# Designing a minibinder for an HK97 gp10 family phage protein

The target, an HK97 gp10 family phage protein from Limosilactobacillus: MSKNFVKLEGITELSNGLKDRTHMSDVKAIVKQNGAELQSKAQDNMDQAYTKGYSTGATKRSTSVRIADRGLTAIVGPHTKYFSYLEYGTRFMDAKPTLGPALTYQALRFVDQLNRLFM

The starting binder, 94 residues long: MDKEFAKELMKLLVRIFDELYKQYKKAGPKMKKKINQAMIDAVLINMKIRKVYLGNPDDEEIEEFKKMLKKYYEDLLEIDKELAEEFLKLMEKN

Modelled complex:
């Protein structure tokens, strides 16, 4: 949807089985916890990467987590207009990735927790 | 397929991933790109573990998974030889 947001989705095409249905409340809990952790980690990365006041305060404070799809999706990201310039850079400014690295880190944790639930 | 090996692989992937992330935060731009690719490849492997070890994978799925494991090992060699050796050691047990 928006270039400012990333998603953690608890249901994949591989989770249509009966076993996935018996664990639905656990999946929703994992989604919620990992969404909150992703938000926190993105904000920590912003504290470390952003050294100018305009980017550290506003972008960090605007970073939200929203739970969607009946609890099965966490949507995380900041709401400032200029986040994409910070994250990806411009021809005049080097990239300062924060949300992307946080997502990559949290994605492994998220998938690991889902795998353990179904193993 | 060996469920216990899958569990050991999952544990090792998480531990290596934590070290990669620590190194990512301190690395320069070229190394950050290499580490990011390795982290992505680790996530992709982790997404396939249930199908390969608990499901009914066909031969093509098994071969693709082996290629993903080899790719990840090659990623690690460019970043941290000790992490690559730890990964290879587990792969050689199976």
């Amino acid at each position: 949807m928006s270039k400012n947001f990333v998603k953690l989705e608890g249901i994949t095409e591989l989770s249509n089985g009966l076993k996935d249905r018996t664990h639905m409340s656990d999946v929703k809990a994992i989604v919620k916890q990992n969404g909150a952790e992703l938000q926190s980690k993105a904000q920590d990365n912003m504290d470390q990467a952003y050294t100018k006041g305009y980017s550290t305060g506003a972008t960090k404070r605007s970073t939200s987590v929203r739970i969607a799809d009946r609890g099965l999706t966490a949507i995380v990201g900041p709401h400032t207009k200029y986040f994409s310039y910070l994250e990806y850079g411009t021809r005049f400014m080097d990239a300062k990735p924060t949300l992307g690295p946080a997502l990559t880190y949290q994605a492994l944790r998220f998938v690991d927790q889902l795998n353990r639930l179904f193993m | 397929m060996d469920k216990e090996f899958a569990k050991e692989l999952m544990k090792l992937l998480v531990r290596i991933f934590d070290e990669l992330y620590k190194q990512y935060k301190k690395a320069g731009p070229k190394m950050k790109k290499k580490i990011n690719q390795a982290m992505i490849d680790a996530v992709l492997i982790n997404m396939k573990i249930r199908k390969v070890y608990l499901g009914n994978p066909d031969d093509e799925e098994i071969e693709e998974f082996k290629k993903m494991l080899k790719k990840y090992y090659e990623d690690l060699l460019e970043i941290d030889k000790e992490l690559a050796e730890e990964f290879l050691k587990l792969m050689e047990k199976n």

The binder's first two helices lie along the target's mostly helical stretch from Thr104 to Met119, where greasy Leu108 and Val111 sit among polar Arg109, Asp112 and Asn115. Every structure and outcome here is computed rather than measured. Each mutant is built on the current lead, the best design so far, and compared with it. Edited residues belong to the binder, and the residues they touch belong to the target.

1. Does Asp18Lys + Tyr21Lys reduce affinity? Asp18 forms a salt bridge with Arg109, and Tyr21 rests on Tyr105. Yes, predicted affinity falls. No reliable binding arrangement emerges. Lys18 may be repelled by Arg109, and Lys21 lacks a ring to set against Tyr105.

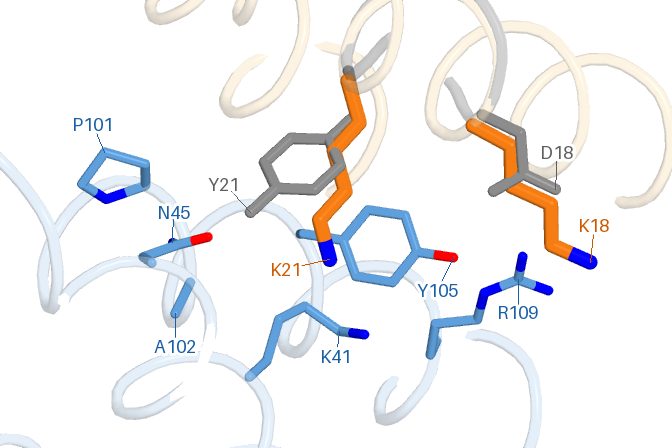
Asp18Lys + Tyr21Lys overlaid on the lead's pose near target Tyr105 and Arg109, with old side chains gray, new ones orange and target residues blue. Dashes in these pictures mark polar contacts in a single prediction; a bond that most other predictions lack is treated as absent in the text.

2. Up, down or flat: binding after Ala6Arg + Tyr21Lys? Ala6 grazes Met119, and Tyr21 lies against Tyr105. Down, the prediction says. Again the binder's placement is uncertain. Suspicion falls on the shared Tyr21Lys, though it is never tried alone.

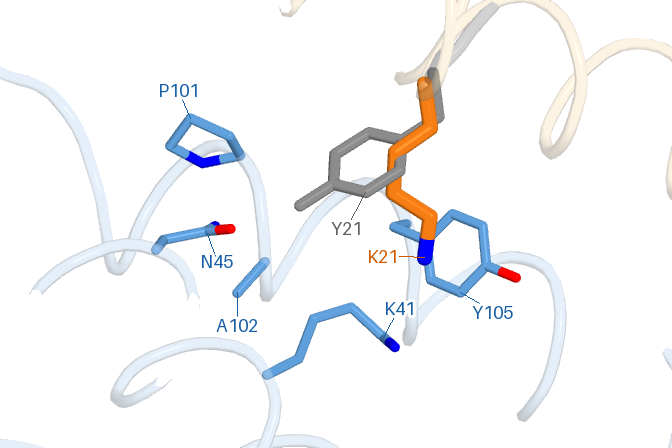
Tyr21Lys overlaid on the lead's pose near target Asn45 and Tyr105.

3. Is Lys7Asn + Met10Phe + Tyr21Phe + Tyr24Phe expected to enhance or reduce affinity? Lys7 brushes Met119, Met10 lies across Asn115, Arg116 and Met119, Tyr21 meets Tyr105, and Tyr24 skims Pro101. It is expected to reduce it. With no dependable complex to inspect, the cause stays open.

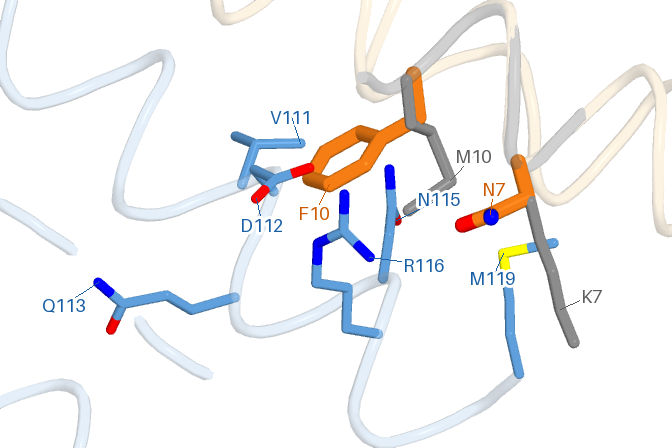
Met10Phe + Lys7Asn overlaid on the lead's pose near target Asn115, Arg116 and Met119.

4. Does Leu13Met + Leu54Ser make the binder less effective? Leu13 just reaches Leu108, and Leu54 leans on Met119. No, it is predicted to bind better, and becomes the current lead. Met13 and Ser54 only graze those same partners. Binder Met39 gains Tyr105 and binder Arg50 gains Met119, but binder Asn46 loses Val111 and a hydrogen bond to Asn115. These exchanges do not clearly explain the gain.

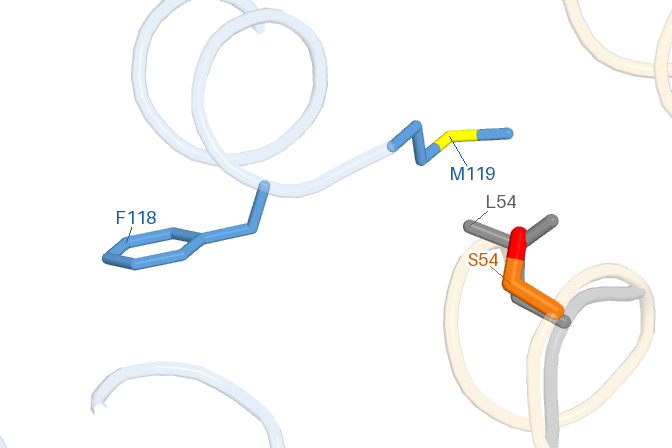
Leu54Ser beside target Phe118 and Met119.

5. Should Met10Gln + Phe17Gln go into affinity maturation? Met10 covers Asn115, Arg116 and Met119, while Phe17 covers Thr104, Tyr105 and Leu108. Yes, predicted binding improves greatly, making this the current lead. Gln10 hydrogen-bonds to Asn115, and Gln17 bonds to the backbone of Thr104 while keeping Tyr105 and Leu108. Binder Val14 and Ala42 also reach Leu108. Glutamine plausibly suits this mixed surface by offering a stem for packing and a polar tip.

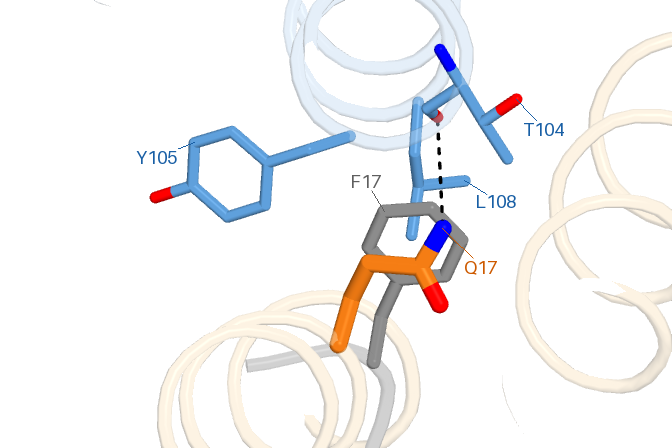
Phe17Gln beside target Thr104, Tyr105 and Leu108.

6. Does Gln10Asn + Asp18Gly give the target a stronger partner? Gln10 hydrogen-bonds to Asn115, and Asp18 now bonds to and lies against Tyr105. No, a far weaker one is predicted. The shorter Asn10 bonds to Asp112 instead, and Gly18 scarcely meets Tyr105. Both original bonds are gone, and glycine may also loosen the helix.

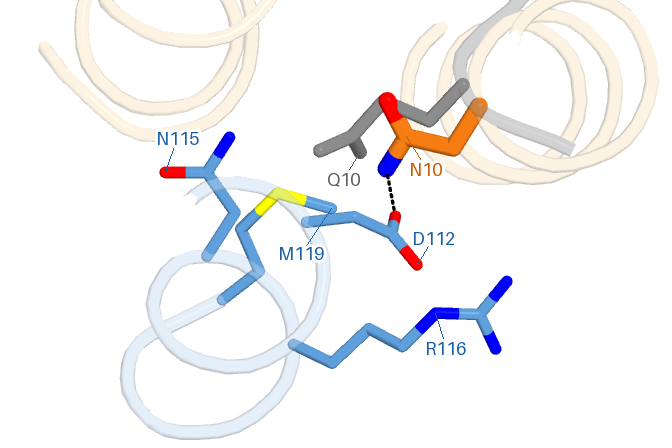
Gln10Asn beside target Asp112 and Asn115.

7. Does Tyr24Arg + Val43Arg reduce affinity? Tyr24 rests on Pro101, and Val43 on Ala107 and Leu108. Yes, computed affinity drops sharply. The binder finds no convincing seat, perhaps because a long, charged arginine fits poorly on the greasy patch facing position 43.

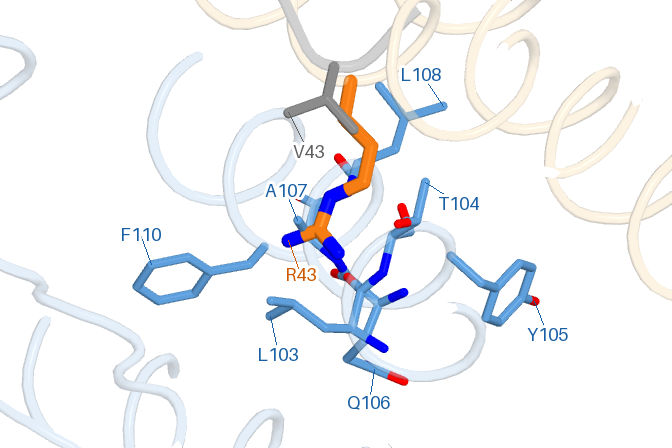
Val43Arg overlaid on the lead's pose near target Ala107 and Leu108.

8. Up, down or flat after Gln10Leu + Gln17Ile? The glutamines hydrogen-bond to Asn115 and the Thr104 backbone, respectively. Modelled binding goes far down. Leu10 hardly reaches Asn115, and Ile17 keeps Tyr105 and Leu108 but has no polar tip. Binder Asn46 loses its backbone bond to Asn115 too. Greasy side chains apparently cannot make up for the lost bonds.

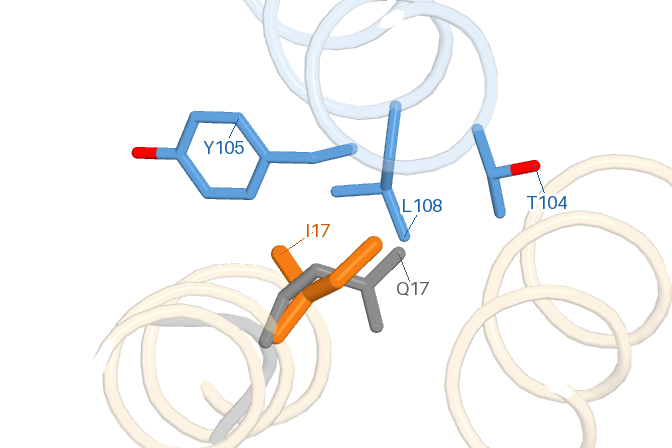
Gln17Ile beside target Thr104, Tyr105 and Leu108.

9. Should we expect Val14Gln + Gln17His + Tyr21His + Lys25Leu to enhance or reduce affinity? Val14 touches Leu108 and Asp112, Gln17 bonds to the Thr104 backbone, Tyr21 now bonds to Asn45, and Lys25 brushes Asn45 and Gln48. Expect a large reduction. His17 bonds to the backbone of Thr104 and Tyr105, and Leu25 settles on Gln48. But Gln14 makes only glancing contacts, His21 loses Asn45, and binder Gln10 loses its bond to Asn115, which together probably cost more.

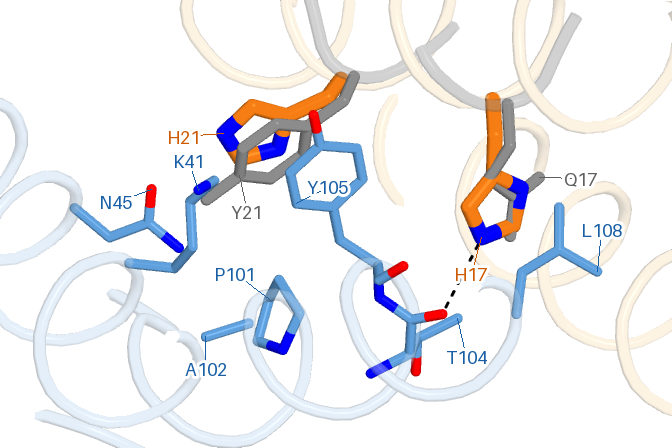
Gln17His + Tyr21His beside target Asn45, Thr104 and Tyr105.

10. Does Lys25Ala + Arg50Leu make the binder less effective? Lys25 skims Asn45 and Gln48, while Arg50 lies on Phe118 and Met119 and bonds to the backbone of target Leu14. No, it is predicted to be about equally effective, so the lead stays. Ala25 grazes Gln48, and Leu50 rests on Asn115 and Met119. The arginine's charge and bond appear dispensable.

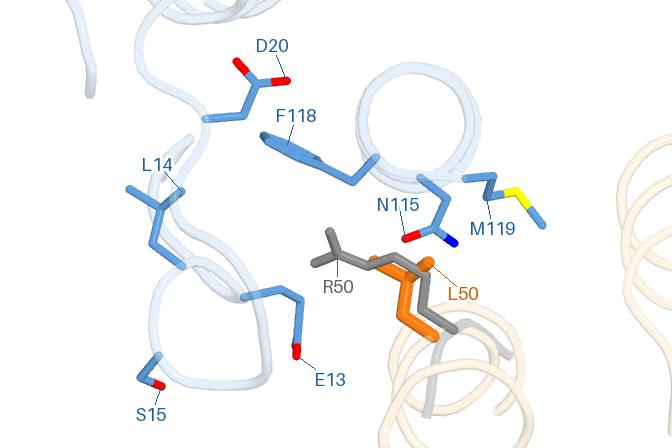
Arg50Leu beside target Leu14, Asn115, Phe118 and Met119.

11. Does Gln10Ile + Tyr21Arg belong in affinity maturation? Gln10 bonds to Asn115, and Tyr21 bonds to Asn45 while lying on Tyr105. No, it is predicted to undermine binding badly. The complex cannot be placed with confidence. Isoleucine cannot supply the glutamine's bond and arginine lacks the ring, so either could be responsible.

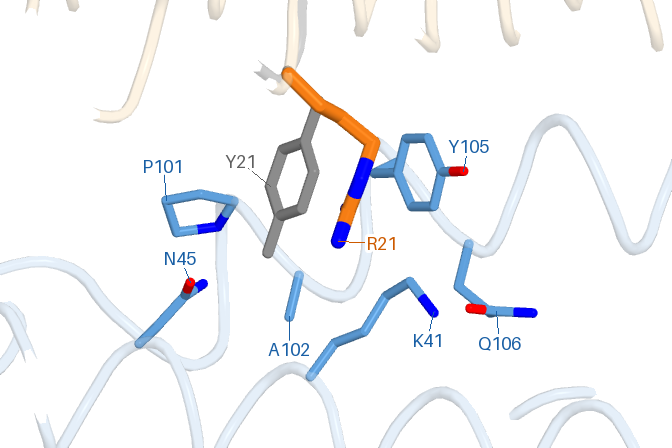
Tyr21Arg overlaid on the lead's pose near target Asn45 and Tyr105.

12. Does Tyr24Asn + Asn46Ser make a stronger partner? Tyr24 touches Pro101, while Asn46 touches Leu108 and makes a backbone bond to Asn115. No, a roughly equivalent one by prediction, and the lead is unchanged. Asn24 makes no lasting contact. Ser46 shifts to Val111 and keeps the backbone bond, which evidently does not need asparagine.

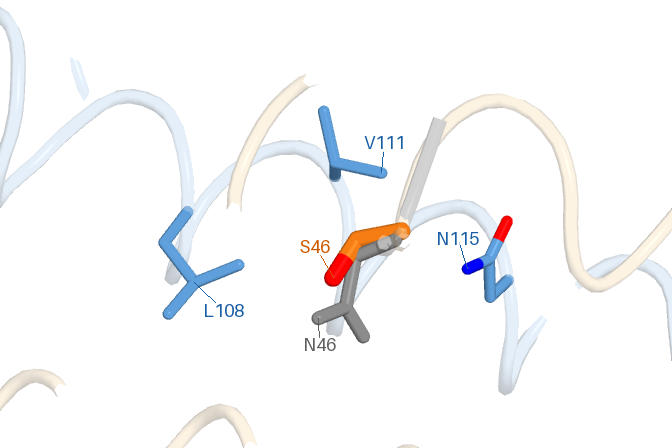
Asn46Ser beside target Leu108, Val111 and Asn115.

13. Does Val14Ala + Lys25Arg + Ala42Gly + Ser54His reduce affinity? Val14 and Ala42 both meet Leu108, Lys25 brushes Asn45 and Gln48, and Ser54 grazes Met119. Yes, predicted affinity falls steeply. No trustworthy arrangement results. Shrinking two side chains around Leu108 may leave a gap, though the other edits could contribute.

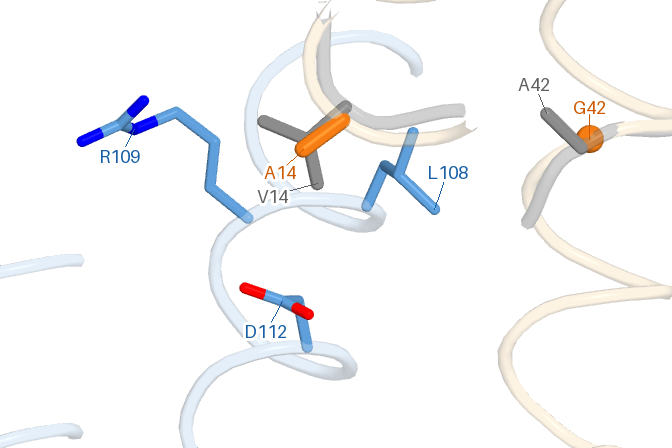
Val14Ala + Ala42Gly overlaid on the lead's pose near target Leu108 and Asp112.

14. Up, down or flat after Tyr24Trp + Val43Leu + Asn46Val + Ile49Val? Tyr24 meets Pro101, Val43 meets Ala107 and Leu108, Asn46 meets Leu108 and Asn115, and Ile49 meets Met119. Predicted binding goes up, and this becomes the current lead. Trp24 spans Pro101 and Asn45, and Val46 adds Val111 while keeping the backbone bond. Leu43 and Val49 retain their partners. Broader nonpolar coverage probably helps, but no single edit can take the credit.

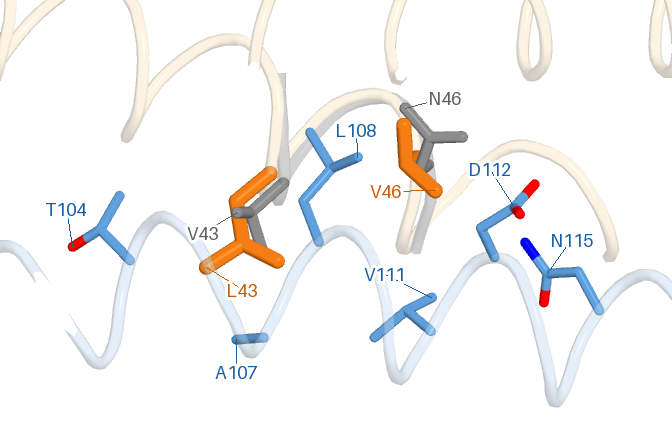
Asn46Val + Val43Leu beside target Ala107, Leu108, Val111 and Asn115.

15. Is Lys11Asp + Arg50Lys expected to enhance or reduce affinity? Lys11 just reaches Arg116, and Arg50 lies on Phe118 and Met119. It is expected to do neither, so the lead stands. Asp11 forms a salt bridge with Arg116, while Lys50 only brushes Asn16, Asn115 and Phe118. The bridge may be worth little at the interface's edge, or lost packing may cancel it.

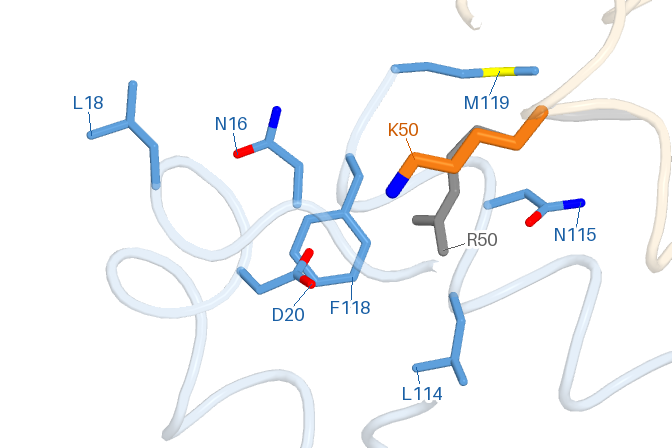
Arg50Lys beside target Asn16, Asn115 and Phe118.

16. Does Ile40Lys + Leu43Val make the binder less effective? Ile40 touches Thr104, and Leu43 covers Ala107 and Leu108. No, modelled binding is about the same, and the lead is kept. Both replacements hold those contacts, with lysine presumably using its hydrocarbon stem. Valine and leucine seem to serve similarly at 43.

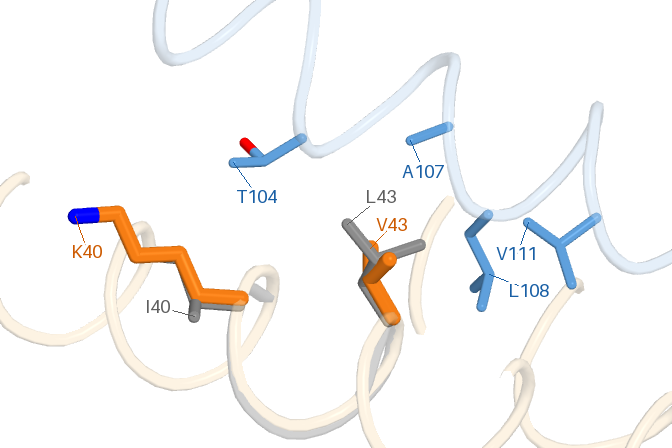
Leu43Val + Ile40Lys beside target Thr104, Ala107 and Leu108.

17. Should Tyr21Leu + Leu43Phe go forward into maturation? Tyr21 bonds to Asn45 and rests on Tyr105, while Leu43 sits on Ala107 and Leu108. No, predicted binding suffers heavily. The binder's position is left unresolved. Leu21 gives up both ring and hydroxyl, and Phe43 may be too bulky.

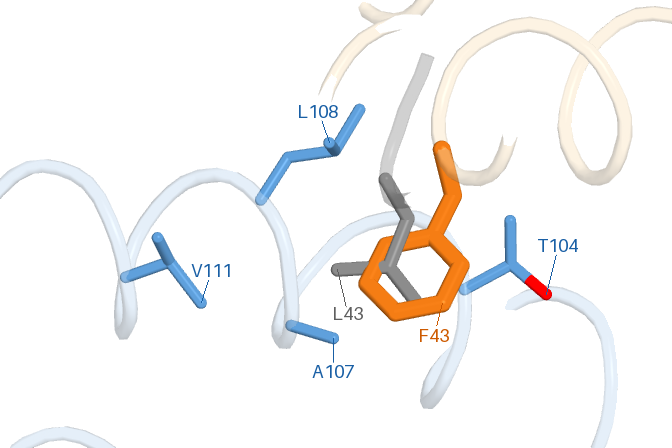
Leu43Phe overlaid on the lead's pose near target Ala107 and Leu108.

The best design is mutant 14, predicted to bind far better than the start. It carries Met10Gln + Leu13Met + Phe17Gln + Tyr24Trp + Val43Leu + Asn46Val + Ile49Val + Leu54Ser.

Its sequence: MDKEFAKELQKLMVRIQDELYKQWKKAGPKMKKKINQAMIDALLIVMKVRKVYSGNPDDEEIEEFKKMLKKYYEDLLEIDKELAEEFLKLMEKN

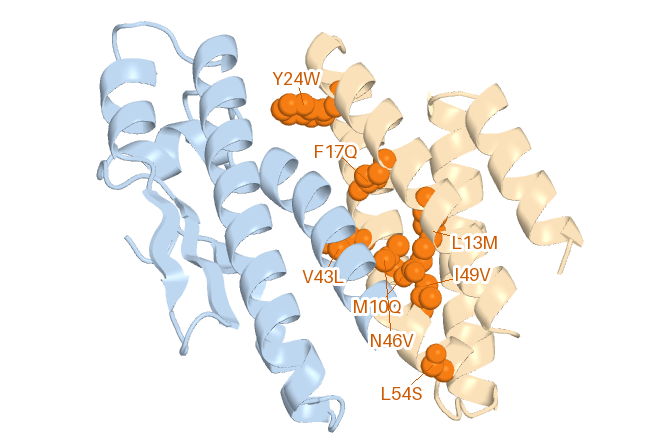
The final complex, with the target pale blue, the binder pale orange and side chains changed from the start as orange spheres.

What does this target want? Along the binder's first helix, the predictions favor glutamine at 10, bonding to target Asn115, and at 17, against target Tyr105 and Leu108, although the latter's bond to Thr104 is absent from the final model. They favor keeping binder Asp18 beside target Arg109 and Tyr105, and binder Tyr21 between target Tyr105 and Asn45. Every mutant replacing either fares worse, though always with other edits present.

Around target Ala107, Leu108 and Val111, the predictions favor modest aliphatic side chains: valine at binder positions 14 and 46, and valine or leucine at 43, with the unedited Met47 alongside. Binder positions 24, 40 and 50 look more tolerant. The predictions argue against greasy replacements for the glutamines, arginine or phenylalanine at 43, and trimming the side chains that enclose target Leu108.